Designing a nanobody against bacterial DNA-3-methyladenine glycosylase II

Target sequence: MKDKILKFEKKEFHSICNQLFQKDRGLHSIFIKHGYPPFWSRKPNFETLVHIILEQQVSLASAKAALAKLKNKIGSVTAPKILLLSDIELRECYFSRQKTSYVRDLAKFVLSKRLLTIA

Starting nanobody, numbered sequentially rather than by an antibody scheme: QVQLQESGGGLVQPGGSLRLSCAASGRLPSKYTVSWFRQAPGKEREFVAVADWQLGRTFYADSVQGRFTVSRDDAKNTVYLQMNSLKPEDTAVYYCAIADIDAYYPEDYYWGQGTQVTVSS

Folding the sequences together gives this model.
Amino acid sequence: MKDKILKFEKKEFHSICNQLFQKDRGLHSIFIKHGYPPFWSRKPNFETLVHIILEQQVSLASAKAALAKLKNKIGSVTAPKILLLSDIELRECYFSRQKTSYVRDLAKFVLSKRLLTIA
Amino acid sequence: QVQLQESGGGLVQPGGSLRLSCAASGRLPSKYTVSWFRQAPGKEREFVAVADWQLGRTFYADSVQGRFTVSRDDAKNTVYLQMNSLKPEDTAVYYCAIADIDAYYPEDYYWGQGTQVTVSS
């Protein structure tokens, strides 16, 4: 068992997404359009969800550049770090106002629901 | 490594103030975040605040913005949550949690056992 990686079981991930949908209709639209991420190797993590948000309304190359810029600024993409970035800092990483709102809602949800219970 | 103990909860009238403490024993990471959560009976746990003092940054849930403040006493390894203008809906058990700034893994978070805050007239 990999005790050092925050993981969502597939059912748990879908449940988390559905609960988030109840609280944020904009995020619901994003996940309906993309479906749940393909499950070709492992369960999605928080960084993957941020990447999906960044892909909205831009090219995949632009989204990849935005994620790279974010990772250059904060290293590992975690929910606490996302919440601690200012509007200006997120805009510097190419986050629109809508994407900033979505990623903050996601981070608050993951922190509230991400129980440190993987034991 | 790190053990957390919350204190400072109690009964207070609406409009009153409380300061919660989260005392850490053991060795804290050189860079860490502190987070506060709360849970009322029968409700989901709710995010309250997160802070990183190396960067001098904080973030608060909308429901507490402007009323709650996170601070730290480095000499005492203690984190505080100052709660002002308290409302009955702030009634909950309050938890602190500490994690290394780069912690992505659940086992790297340290949680306290909680302290009860009751706001009633």

All structures and binding effects described here come from computational prediction, not from laboratory measurement.

1. Problem: What does Y104P/Y109F do to the starting nanobody? Solution: Predicted affinity increases greatly, and this candidate becomes the baseline. In the binder's CDR3 loop, Y104 lies against target L6 and T78, whereas P104 only grazes T78. F109 keeps the tyrosine's contact with target L111, and binder E44 loses its salt bridge to target K23. Proline may stiffen the loop, and a ring without a hydroxyl may suit the leucine, but neither substitution can be credited alone.

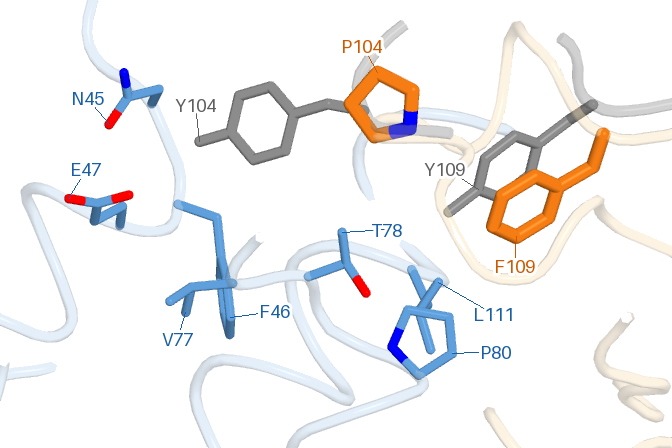
Y104P/Y109F, with old side chains in gray, new ones in orange and target residues, including T78, P80 and L111, in blue. The close-ups each come from a single predicted structure, whose polar contacts are dashed; the discussion ignores those that don't recur across predictions.

2. Problem: How does Y105T/E107D, in CDR3, compare with this baseline? Solution: Predicted binding is about the same, so the baseline stays. Position 105 trades a slight touch on target N45 for packing against L116. The shorter acid at 107 still skims target R114, which binder W111 now rests against. These CDR3 positions appear to tolerate some rearrangement.

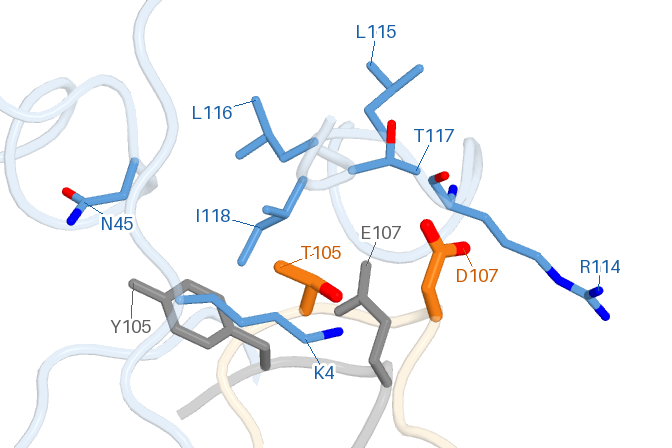
Y105T/E107D with target N45, R114 and L116.

3. Problem: What follows from I101V/P106V/F109G, all in CDR3? Solution: The result is a large predicted loss. The shorter V101 loosens the packing against target K81, and positions 106 and 109 both let go of target L111. New contact between framework F37 and target S112 does not compensate. Uncovering the hydrophobic L111 is a plausible cause, though the substitutions are not separated.

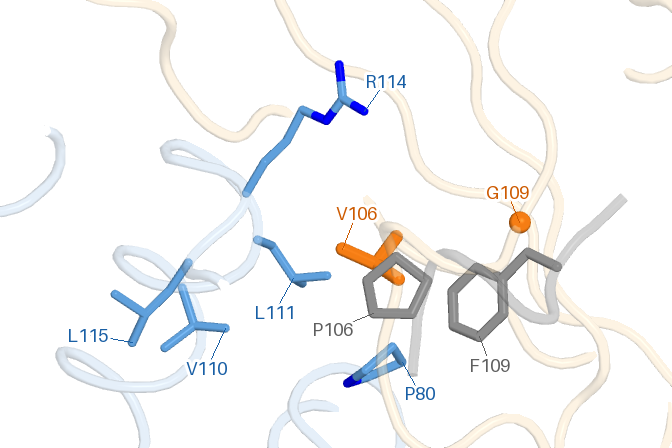
P106V/F109G with target P80, L111 and R114.

4. Problem: How does D52N/E107D fare? Solution: It is a far poorer predicted binder, with no reliable placement on the target. In the baseline, CDR2 residue D52 only brushes target L84, and E107 brushes target K4 and R114. Since E107D is tolerated in candidate 2, suspicion falls on removing the charge at 52, although its sparse contacts do not explain the loss.

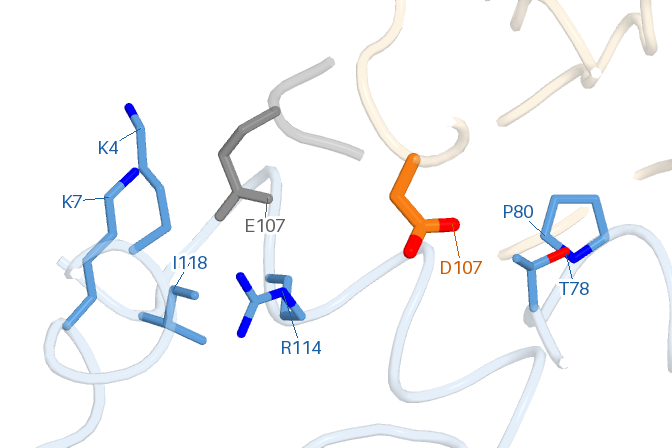
E107D, overlaid on the baseline pose, with target K4, K7 and R114.

5. Problem: What is the effect of R57M/Y105A? Solution: The predicted effect is strongly negative, and the binding geometry becomes uncertain. Baseline R57, in CDR2, lies along target L84, hydrogen-bonds to its backbone and forms a salt bridge with target E89. Methionine could supply the packing but not these polar interactions. That probably matters more than trimming Y105, which hardly reaches target N45.

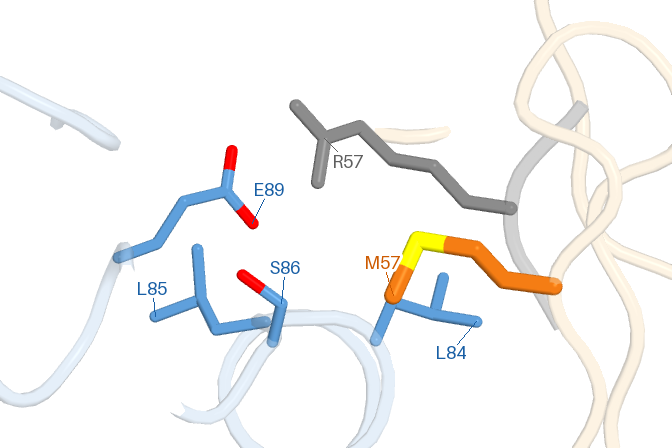
R57M with target L84, L85, S86 and E89.

6. Problem: Does D52R/D102T/Y105D change predicted affinity? Solution: Predicted affinity decreases sharply, and no dependable complex emerges. Baseline D102, in CDR3, hydrogen-bonds to target S76 and pairs with the positive charge of K81, a salt bridge that threonine cannot make. The candidate also reverses the charge at 52 and adds an acid at 105, so the cause may be shared.

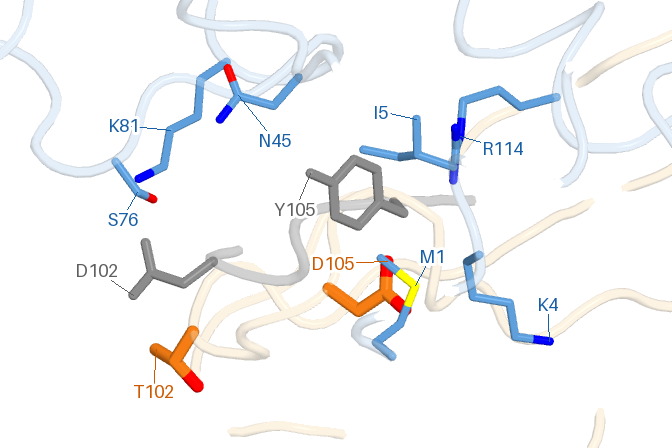
D102T/Y105D, overlaid on the baseline pose, with target N45, S76 and K81.

7. Problem: What happens with D52N/Y105T? Solution: There is a large predicted loss, and the nanobody's position is unresolved. The original residues only graze target L84 and N45, respectively. Y105T is tolerated in candidate 2, while D52N again accompanies a loss. One inference is that D52 supports the shape of CDR2 in a way asparagine cannot.

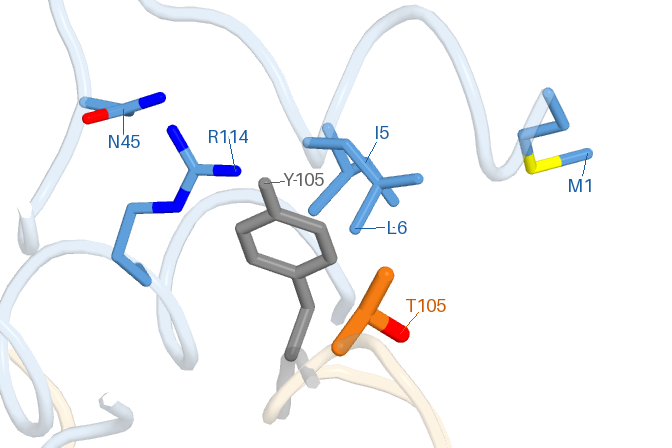
Y105T with target I5, L6 and N45.

8. Problem: Where does W53L/Y105T stand against the baseline? Solution: The predicted effect is roughly neutral, and the baseline is retained. Neither tryptophan nor leucine at CDR2 position 53 makes lasting contact with the target. Position 105 swaps a faint contact with target N45 for one with L6, and binder V50 gains packing against target P80. Neither aromatic ring seems essential.

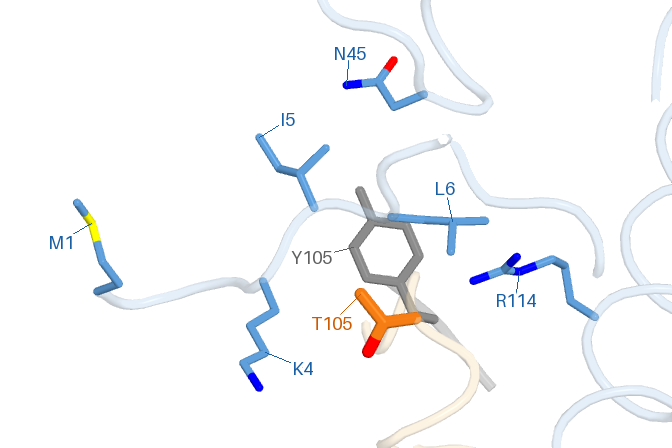
Y105T with target K4, L6 and N45.

9. Problem: What does R57Y/F59Y/Y105W yield? Solution: It yields a much poorer predicted binder that cannot be placed with confidence. Tyrosine at 57 lacks the charge to pair with target E89. Baseline F59, in CDR2, sits against target L83 and R104, where an added hydroxyl may fit badly, and tryptophan adds bulk at the lightly engaged position 105. Any of these could contribute.

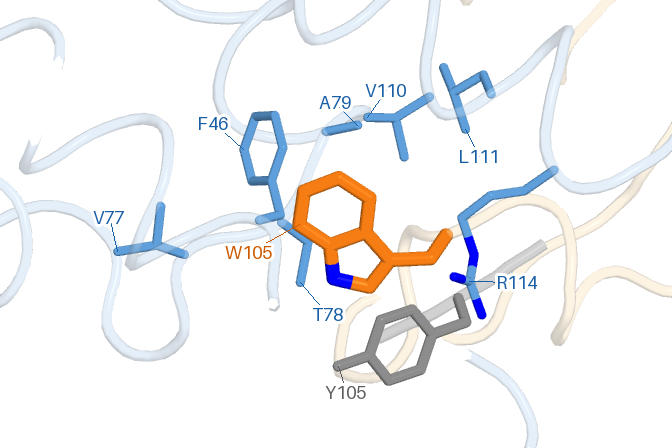
Y105W, overlaid on the baseline pose, with target F46, T78 and L111.

10. Problem: How does R57K/A103Y affect predicted binding? Solution: The predicted effect is strongly negative, leaving no trustworthy pose. Lysine keeps the charge but may not reach target E89 and the L84 backbone together, as arginine's broad guanidinium group does. Alternatively, tyrosine may crowd the CDR3 site where the small A103 just meets target T78.

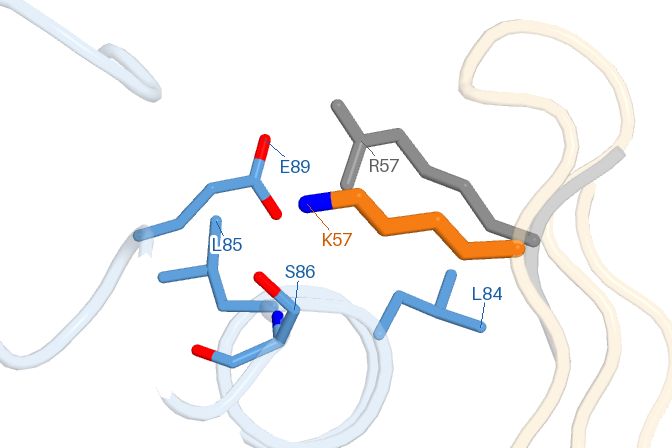
R57K, overlaid on the baseline pose, with target L84 and E89.

11. Problem: What comes of W53L/A99G/E107D? Solution: It brings a predicted gain and becomes the baseline. Position 53 in CDR2 and position 99 in CDR3 make no stable target contact before or after. D107 skims target R114 and L116 instead of K4 and R114. Binder V50 gains packing against target P80, but it also does so in the neutral candidate 8, so the contacts do not explain the gain. Glycine may let CDR3 settle differently, though A99G is never tested alone.

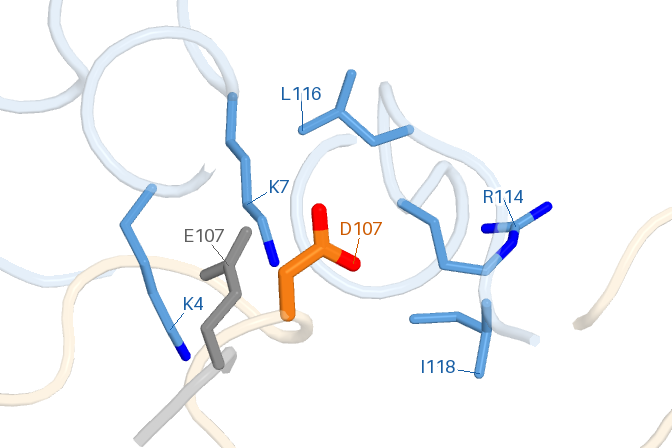
E107D with target K4, R114 and L116.

12. Problem: What does D52L/D102V do to the new baseline? Solution: Predicted affinity decreases greatly. L52 grazes target L84 just as aspartate does, but V102 gives up the hydrogen bond to target S76 and the salt bridge to K81. The nanobody shifts, with F109 gaining target P80 and P106 leaving target L111. This fits a need for an acid at 102, although losing D52 could itself account for the decrease.

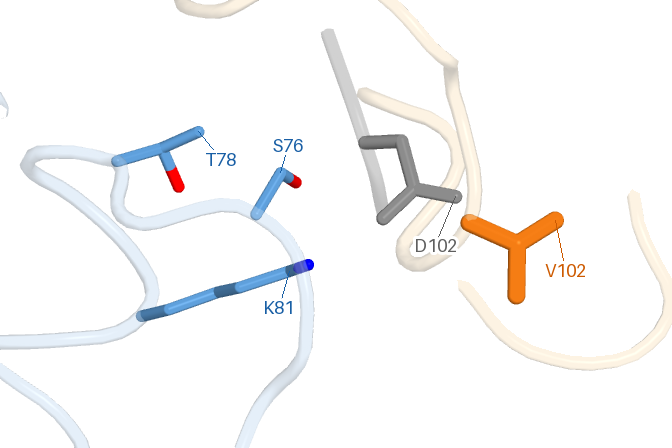
D102V with target S76, T78 and K81.

13. Problem: How does R57E/I101L/D107G compare? Solution: It shows a large predicted loss, and the binder moves on the target. E57 keeps only a faint touch on target L84, losing the backbone hydrogen bond and the salt bridge to E89, which it may now repel. L101 packs more closely against target K81, while G107 loses its light contacts. The charge reversal at 57 is the likeliest cause.

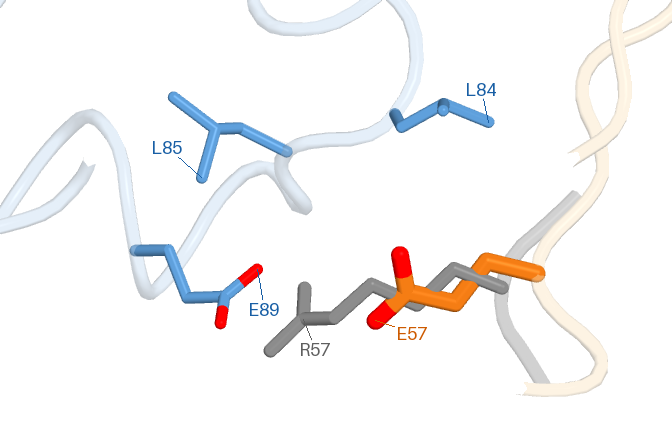
R57E with target L84, L85 and E89.

14. Problem: What is expected of V50Y/R57L/F109V? Solution: It is a far poorer predicted binder, without a credible docking arrangement. Baseline V50, in CDR2, nestles against target P80, L83 and L84, where tyrosine may be too large. Leucine cannot reproduce the polar interactions of R57, and valine at 109 offers less reach toward target L111. Their separate costs are unknown.

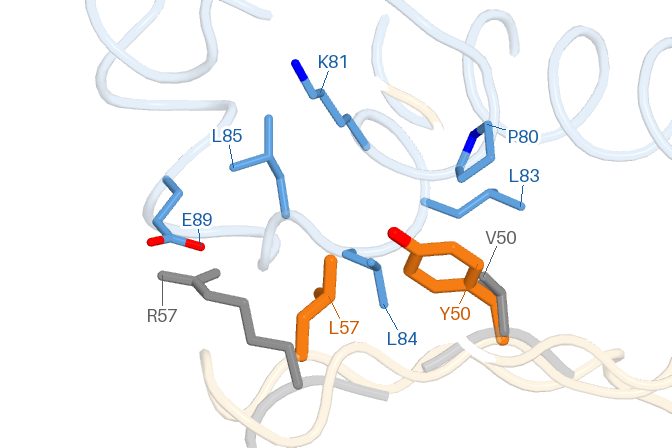
V50Y/R57L, overlaid on the baseline pose, with target P80, L83, L84 and E89.

15. Problem: What results from Y105L/P106S/F109R? Solution: Predicted affinity is essentially unchanged, and the baseline stands. L105 packs against target L6 and F8, where tyrosine makes only glancing contacts, and binder I101 gains a backbone hydrogen bond to target T78. S106 leaves target L111, but R109 still lies against it, presumably through the hydrocarbon part of its side chain. The gains and losses may cancel.

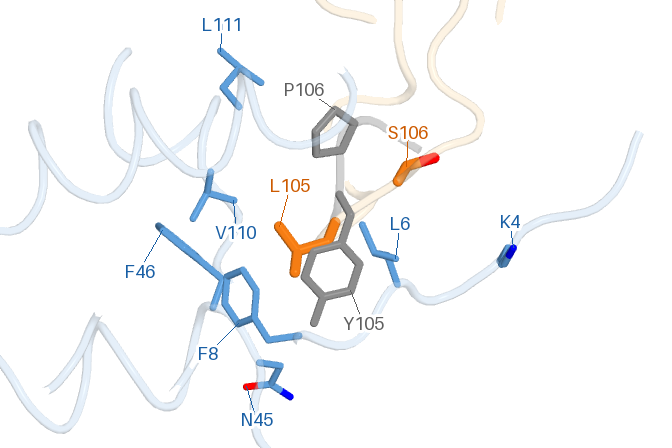
Y105L/P106S with target L6, F8 and L111.

16. Problem: How does F59G/P104L fare? Solution: The predicted effect is strongly negative. The F59 ring rests against target L83, R104 and K108, whereas glycine scarcely reaches L83 and L84. Binder L104 only grazes target S76 and T78, and P106 moves from target L111 to R114. Losing the ring probably leaves a gap, though replacing the proline may also reshape CDR3.

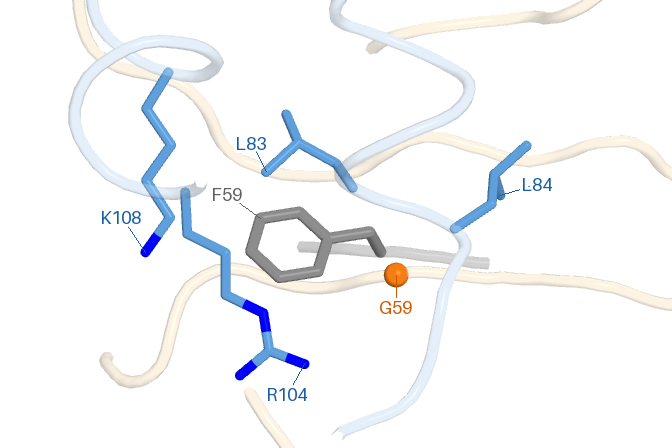
F59G with target L83, L84, R104 and K108.

The best design is candidate 11, which carries W53L/A99G/Y104P/E107D/Y109F relative to the start. It is a far better predicted binder than the starting nanobody, and its interface is modelled with moderate confidence.

Final sequence: QVQLQESGGGLVQPGGSLRLSCAASGRLPSKYTVSWFRQAPGKEREFVAVADLQLGRTFYADSVQGRFTVSRDDAKNTVYLQMNSLKPEDTAVYYCAIGDIDAPYPDDFYWGQGTQVTVSS

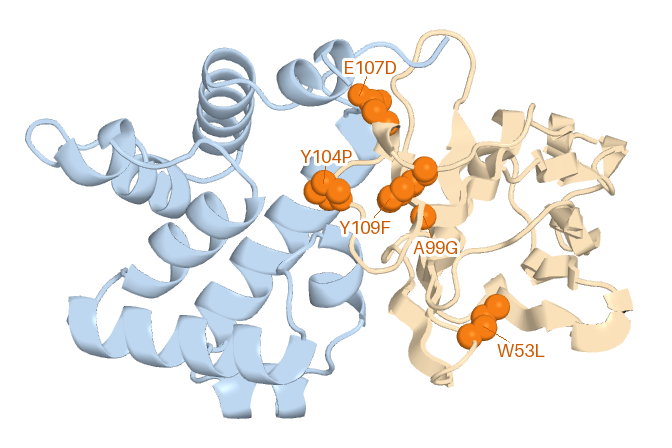
The final complex, with the target in pale blue, the binder in pale orange and side chains that differ from the start as orange spheres.

The predictions favor a binder that covers the target's hydrophobic helical residues P80, L83, L84 and L111. Binder T33 and a compact V50 meet P80, while aromatic F47 and F59 lie against target L83 and K108, with F47 also making a backbone hydrogen bond to target S112. Binder F37, F47, P106 and F109 gather around target L111. Position 109 seems to need a side chain large enough to reach it, since candidates with phenylalanine or arginine hold up and those with glycine or valine do not.

Around this patch, the predictions favor complementary charges: binder R57 for target E89 and the L84 backbone, and binder D102 for target K81 and S76. Binder E44 and D108 add salt bridges to target K113 and K4, respectively. Proline at binder position 104 and glycine at 99 accompany predicted gains, perhaps through loop shape, while positions 53, 105 and 107 accept some variation.

The predictions argue against replacing R57, even with lysine, neutralizing D102, removing the F59 ring or enlarging V50. D52 is also worth keeping despite its slight contact, because every candidate that changes it suffers a large predicted loss. All of these preferences are inferred from substitutions made in combination.